Minibinder design against a Purpureocillium cupin domain-containing protein

The target was a cupin domain-containing protein from Purpureocillium, possibly a single domain of it.

Target sequence: MKLGLLVPCVWATATLGSAQHEHLRLNAVVSRADGAAAFECWEMATPFQQYPTTGQAISGLAQVSNVSYVVLPARSNEGIHKPPHPMFFALLSGQAHITLPRGKDELWVTGGVDGLIVANDVTGEGHITEYPMDKPSVALQIPFSDGKPPAHRVLHAGPCSREDMDANTSIDQDASHRKHELRAQG

Starting binder sequence: MKKENVLAVYLQQFQEGDKTMFRFTAKVRNEDGDIVYVKLKEVELKTFQEALPLFLKVVDEILS

Backbone model:
Amino acid sequence: MKLGLLVPCVWATATLGSAQHEHLRLNAVVSRADGAAAFECWEMATPFQQYPTTGQAISGLAQVSNVSYVVLPARSNEGIHKPPHPMFFALLSGQAHITLPRGKDELWVTGGVDGLIVANDVTGEGHITEYPMDKPSVALQIPFSDGKPPAHRVLHAGPCSREDMDANTSIDQDASHRKHELRAQG
Amino acid sequence: MKKENVLAVYLQQFQEGDKTMFRFTAKVRNEDGDIVYVKLKEVELKTFQEALPLFLKVVDEILS
Repeated sequence: MKLGLLVPCVWATATLGSAQHEHLRLNAVVSRADGAAAFECWEMATPFQQYPTTGQAISGLAQVSNVSYVVLPARSNEGIHKPPHPMFFALLSGQAHITLPRGKDELWVTGGVDGLIVANDVTGEGHITEYPMDKPSVALQIPFSDGKPPAHRVLHAGPCSREDMDANTSIDQDASHRKHELRAQG
Repeated sequence: MKKENVLAVYLQQFQEGDKTMFRFTAKVRNEDGDIVYVKLKEVELKTFQEALPLFLKVVDEILS
């Protein structure tokens, strides 16, 4: 092997080290066959990958189009509605409370790291969204360009549990715990 | 348009030929209780960063 290749070997090691790390989990609103909206907890099929300048990221999560930056007025209630197309709904700040016309499940979405959901209940009854804060909420609506959500598996019916969502941050929690344990040991 | 009837205000980017365009739209409940979308503005700008402050000013005018 000409080990003196013009391309540094560092690329080979970085690529091998980042595969199969973790998958993003998020809540989705879907339509059941009977027309009722329901929640599901999804795990996205595309894994996190290591990037030299960015750290860990998911590249190619979705193909998107017609992204909207949205301001939702304080204390607004949309009533029963459906998304016009399957989309990411990314709450950047504020709070959304999502309920269903039928059933007892509900979803609280707080802006920030856990603010990303999929709205896929484009048929049937739809869902109800309230924005209960005294300040406007801000979101991105990010439609999927092919009209389908990204590849995923359904972990279970109903909203993600706290344990499900902690897996999204387990890398950060594990790194913090490892640093703390190393310092304590010595 | 009355601020209590505004349900959302949208900033959207789109292409019109070679032009980068931005549209501001209000989602409004009208007097009949129906949801309608009202186009507030369309403007040619180079970037989202140029559009966002204009959009937020319009939002503030509508919701104040």

All structures and changes in binding described here were computed, not measured.

The first step combined L7M+A8G+L11F+R29H in the binder, and predicted affinity fell sharply. In the starting design, L11 on the first strand had formed a backbone hydrogen bond with target Y69 and packed against it, while R29 had hydrogen-bonded to the backbone of target E78. L7 and A8 had only grazed the target. The variant could not be placed reliably. Glycine may have loosened the strand, but no mutation could be singled out, and the starting design remained the current lead.

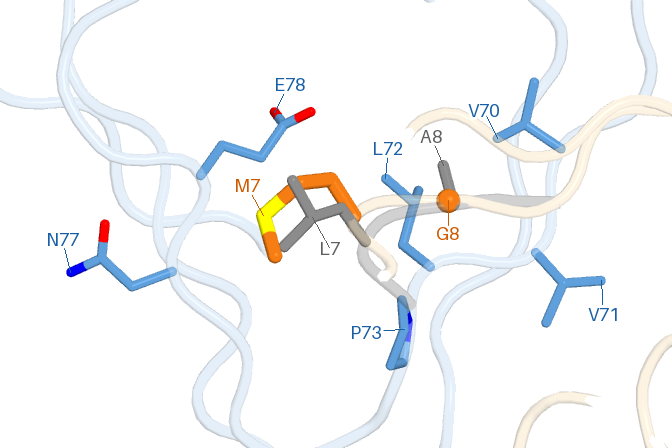
L7M and A8G near target V70 to P73, N77 and E78, with old side chains in gray, new ones in orange and target residues in blue. Each close-up shows one of several predicted models, with close polar atoms joined by dashes; a bond that most other predictions lack is treated as absent in the text.

With L11I alone, predicted affinity fell. Isoleucine kept both the backbone hydrogen bond and the packing with target Y69, so the contacts did not explain the loss. Branching closer to the backbone may have made for a poorer fit, and leucine was retained.

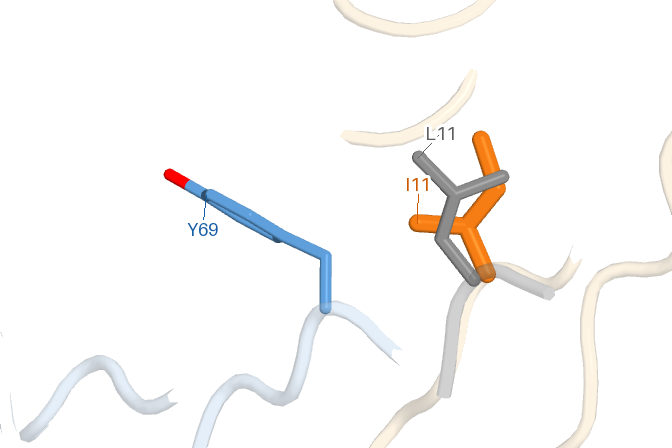
L11I beside target Y69.

K27N+F48K+L56I+V59Q brought a steep fall in predicted affinity and was discarded. Binder K27, on the second strand, had formed a salt bridge with target E78. On the helix, F48 had rested against target Y69 and V59 against target V71, with L56 brushing both. No dependable binding mode emerged, plausibly because the set removed a charge pair while making a hydrophobic face more polar.

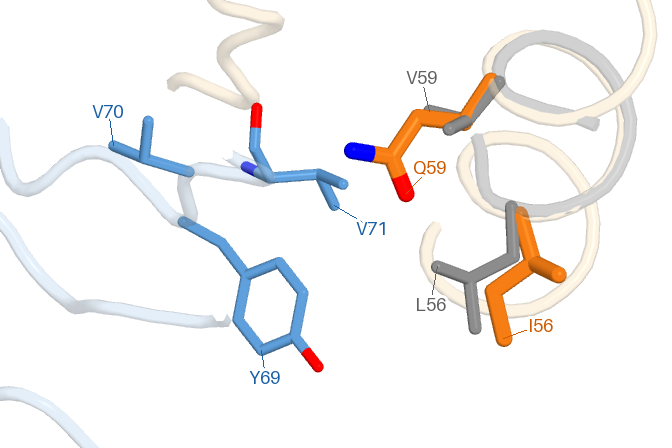
V59Q and L56I near target Y69, V70 and V71, with the variant overlaid on the earlier design's pose.

After R29Q, predicted affinity was essentially unchanged. Glutamine lost the arginine's hydrogen bond to the backbone of target E78 and found no lasting replacement, suggesting that this bond contributed little. The current lead kept R29.

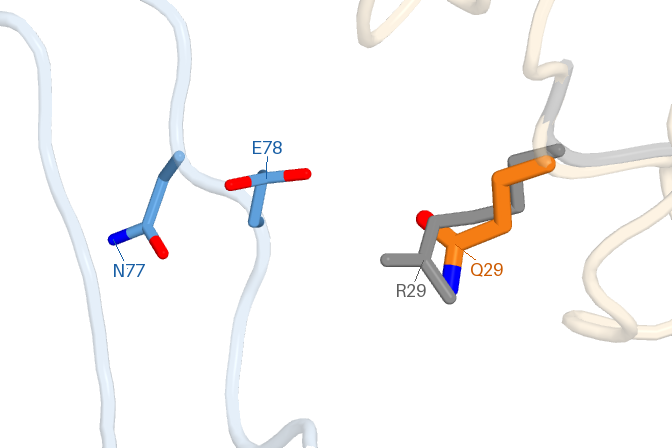
R29Q near target N77 and E78.

Predicted affinity fell a long way with L7W+V9L+K27Y+L63T. Binder W7 gained a backbone hydrogen bond to target S76 and packed on E78, and binder Y10 picked up contacts with target S68 and Q141. L9 preserved the backbone pairing with target V71, and T63 still lay against target P73. Y27, however, lost the salt bridge to E78 and made no stable contact. That loss may have outweighed the gains, though it was not tested alone. The set was dropped.

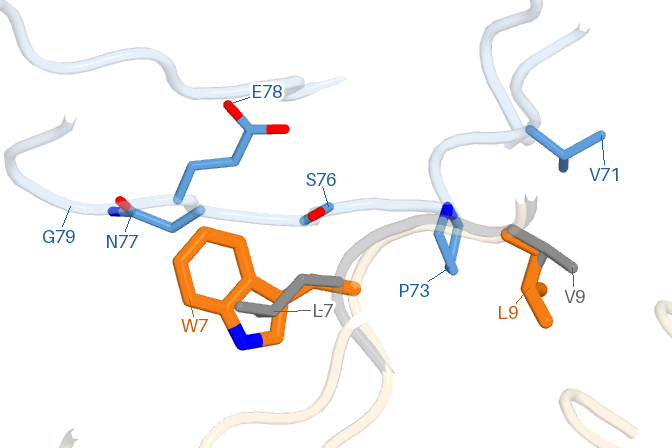
L7W and V9L near target V71, P73 and S76 to G79.

The next step, R29K+F48Y+F55I+L63R, also made predicted affinity fall heavily and was not kept. Besides replacing R29, it altered the helix, where binder F48 had met target Y69, F55 had spanned Y69 and V71, and L63 had covered P73. The modelled complex was too uncertain to interpret. Shrinking F55 and introducing a charge at position 63 could each have disturbed this nonpolar packing.

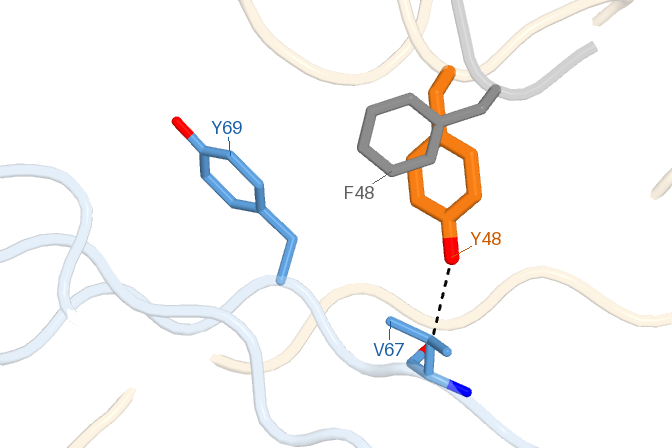
F48Y near target V67 and Y69.

For A8S+L11D+L52Q+L63M, the fall in predicted affinity was again large, with no trustworthy placement of the binder. Binder L11 and L52 had both packed against target Y69, and L63 against P73. Aspartate and glutamine are costly to bury and probably suited the Y69 ring poorly, although the other mutations may have contributed. The current lead stood.

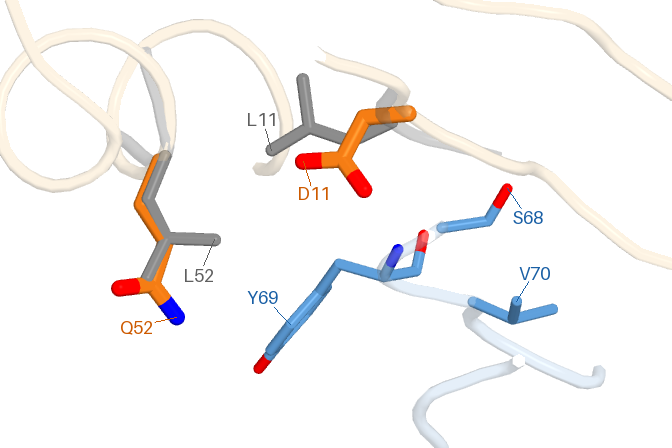
L11D and L52Q near target S68, Y69 and V70, with the variant superimposed on the earlier design's pose.

F48N on its own caused predicted affinity to fall. The phenylalanine had packed against target Y69, whereas the small, polar asparagine made no persistent contact with the target. This pointed to a need for hydrophobic bulk at that end of the helix, and F48 stayed.

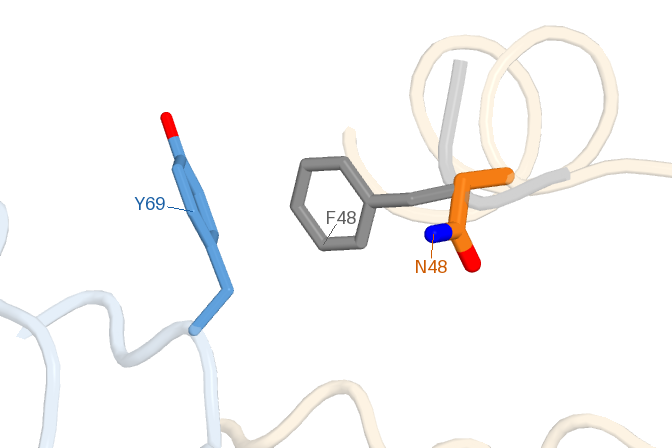
F48N beside target Y69.

Predicted affinity fell with Y10K as well. Lysine still packed on target V70, as tyrosine had, and added a hydrogen bond to target Q141. However, binder Q12 lost its hydrogen bond and packing with target S68. The ring may have helped seat this stretch of the strand in a way that a flexible lysine could not, and the mutation was set aside.

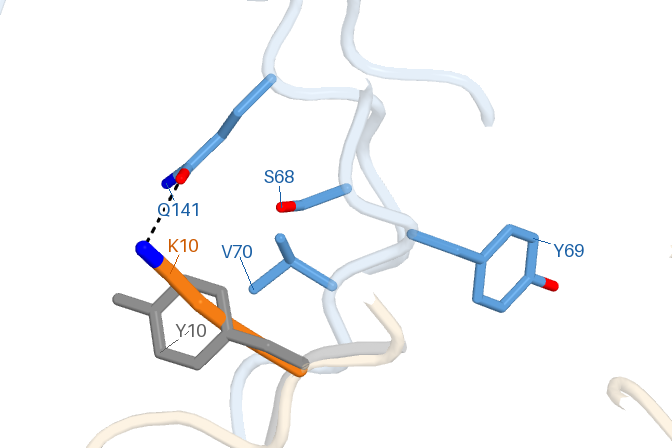
Y10K among target S68, Y69, V70 and Q141.

With L7F, predicted affinity rose. Leucine had only skimmed the target loop running from P73 to E78. Phenylalanine packed against N77 and E78 and made a backbone hydrogen bond to S76, while binder K27 now packed on E78 in addition to forming its salt bridge. The broad, flat ring appeared to settle the binder against this loop. The variant became the current lead.

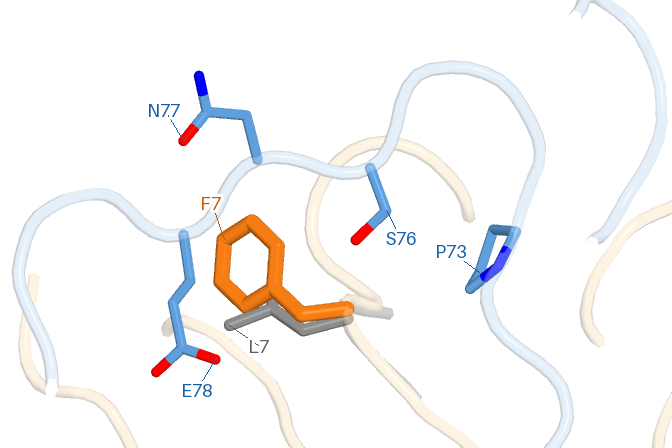
L7F near target P73, S76, N77 and E78.

Y10F, made on that new background, left predicted affinity about level. Phenylalanine packed on target V70 just as tyrosine did. Together with the lysine result, this suggested that the ring mattered more than its hydroxyl. Y10 was retained.

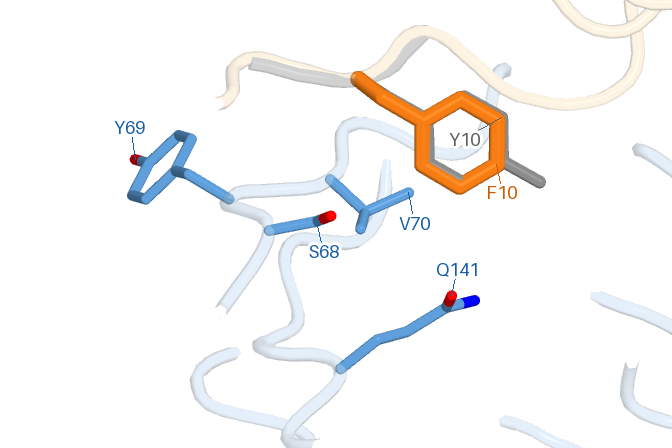
Y10F among target S68, Y69, V70 and Q141.

A large fall in predicted affinity followed F7W+Y10F+R29L+V59L, which was not carried forward. Binder F7 had engaged target S76, N77 and E78, and V59 had sat against target V71, but the variant had no credible bound arrangement. Y10F had been neutral alone, and R29 by now made only a glancing contact with E78. Crowding by the larger residues at positions 7 or 59 was one possible cause.

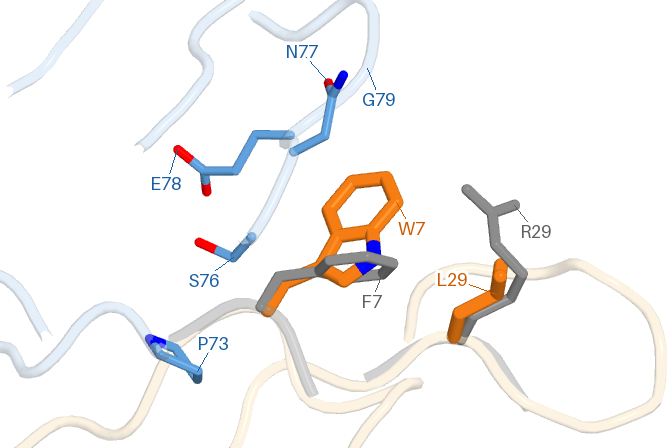
F7W and R29L near target P73 and S76 to G79.

Predicted affinity rose with M1I+V9F+D32N+L45K. Binder F9 kept the backbone hydrogen bond that valine had made with target V71 and added packing on target P73, a favorable pairing of aromatic and proline rings. Positions 1, 32 and 45 had no sustained contact with the target before or after. V9F thus offered the most direct explanation, but it was not isolated, and the others could have acted through the binder's fold or charge. All four mutations passed into the current lead.

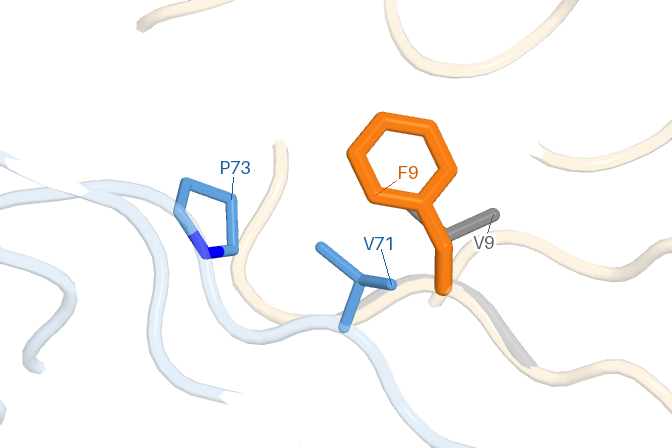
V9F beside target V71 and P73.

F7L+F9Y+K27A+L52I made predicted affinity fall steeply. Back at leucine, binder position 7 lost its hydrogen bond to target S76 and its packing on N77 and E78. A27 gave up both the salt bridge and the packing with E78, and binder L63 came away from target P73. Y9 held the backbone pairing and packed on target V71 and P73, while I52 still met target Y69. The weakened grip on the loop was the likeliest cause, and the set was rejected.

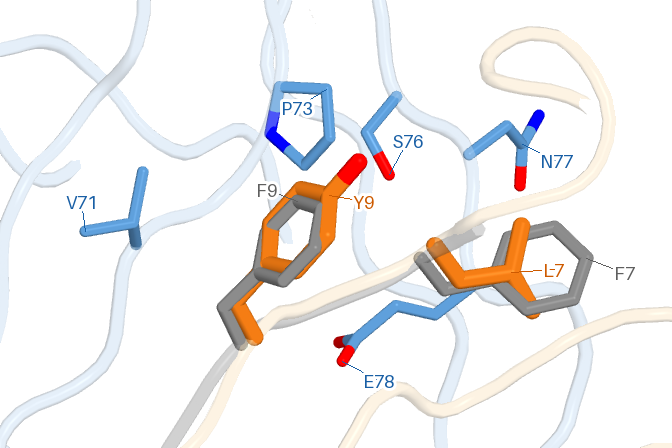
F9Y and F7L near target V71, P73, S76, N77 and E78.

With F9L+L11Y+K27Y+L52G, predicted affinity fell far below that of the current lead, and the binder's position became uncertain. The set removed the ring on target P73, the charge paired with target E78 and both leucines against target Y69. Glycine may also have destabilized the helix. These effects could not be separated, and none of the mutations was kept.

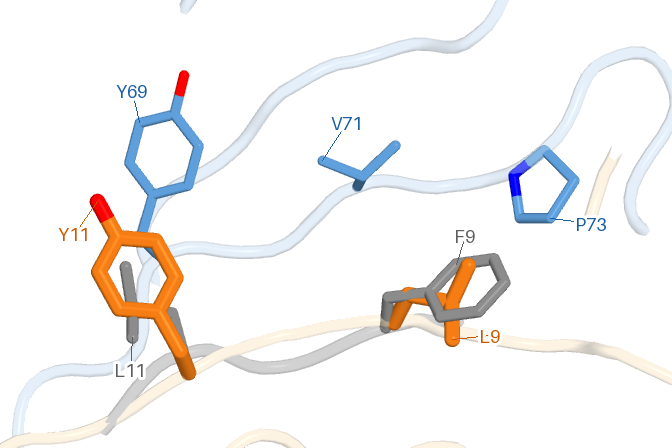
F9L and L11Y near target Y69, V71 and P73, with the variant laid over the earlier design's pose.

The best design overall carried M1I+L7F+V9F+D32N+L45K. Its predicted affinity was far above that of the start, and its interface was modelled with confidence.

Final binder sequence: IKKENVFAFYLQQFQEGDKTMFRFTAKVRNENGDIVYVKLKEVEKKTFQEALPLFLKVVDEILS

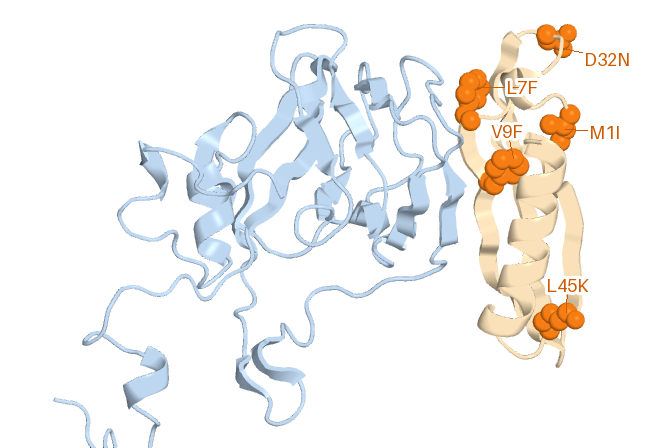
The whole final complex, with the target in pale blue, the binder in pale orange and the side chains that differ from the start as orange spheres.

The predictions favored a binder that paired its first strand with the target's, through backbone hydrogen bonds from positions 9 and 11 to target V71 and Y69. Along that strand, they favored phenylalanine at 7 against target N77 and E78, probably an aromatic ring at 9 against P73, tyrosine or phenylalanine at 10 over V70, and leucine at 11 against Y69. Binder Q12 supplied a hydrogen bond to target S68. On the helix, hydrophobic F48, L52 and F55 gathered around target Y69, with F55 also reaching V71 and L63 covering P73. Lysine at 27 appeared worth keeping for target E78, although it was only ever replaced in combination, whereas R29 seemed dispensable.

The predictions argued against isoleucine at 11, lysine at 10 and asparagine at 48. More tentatively, they disfavored polar or charged side chains facing target Y69 and V71, glycine in the binding strand or helix, and new contacts gained at the expense of the E78 salt bridge.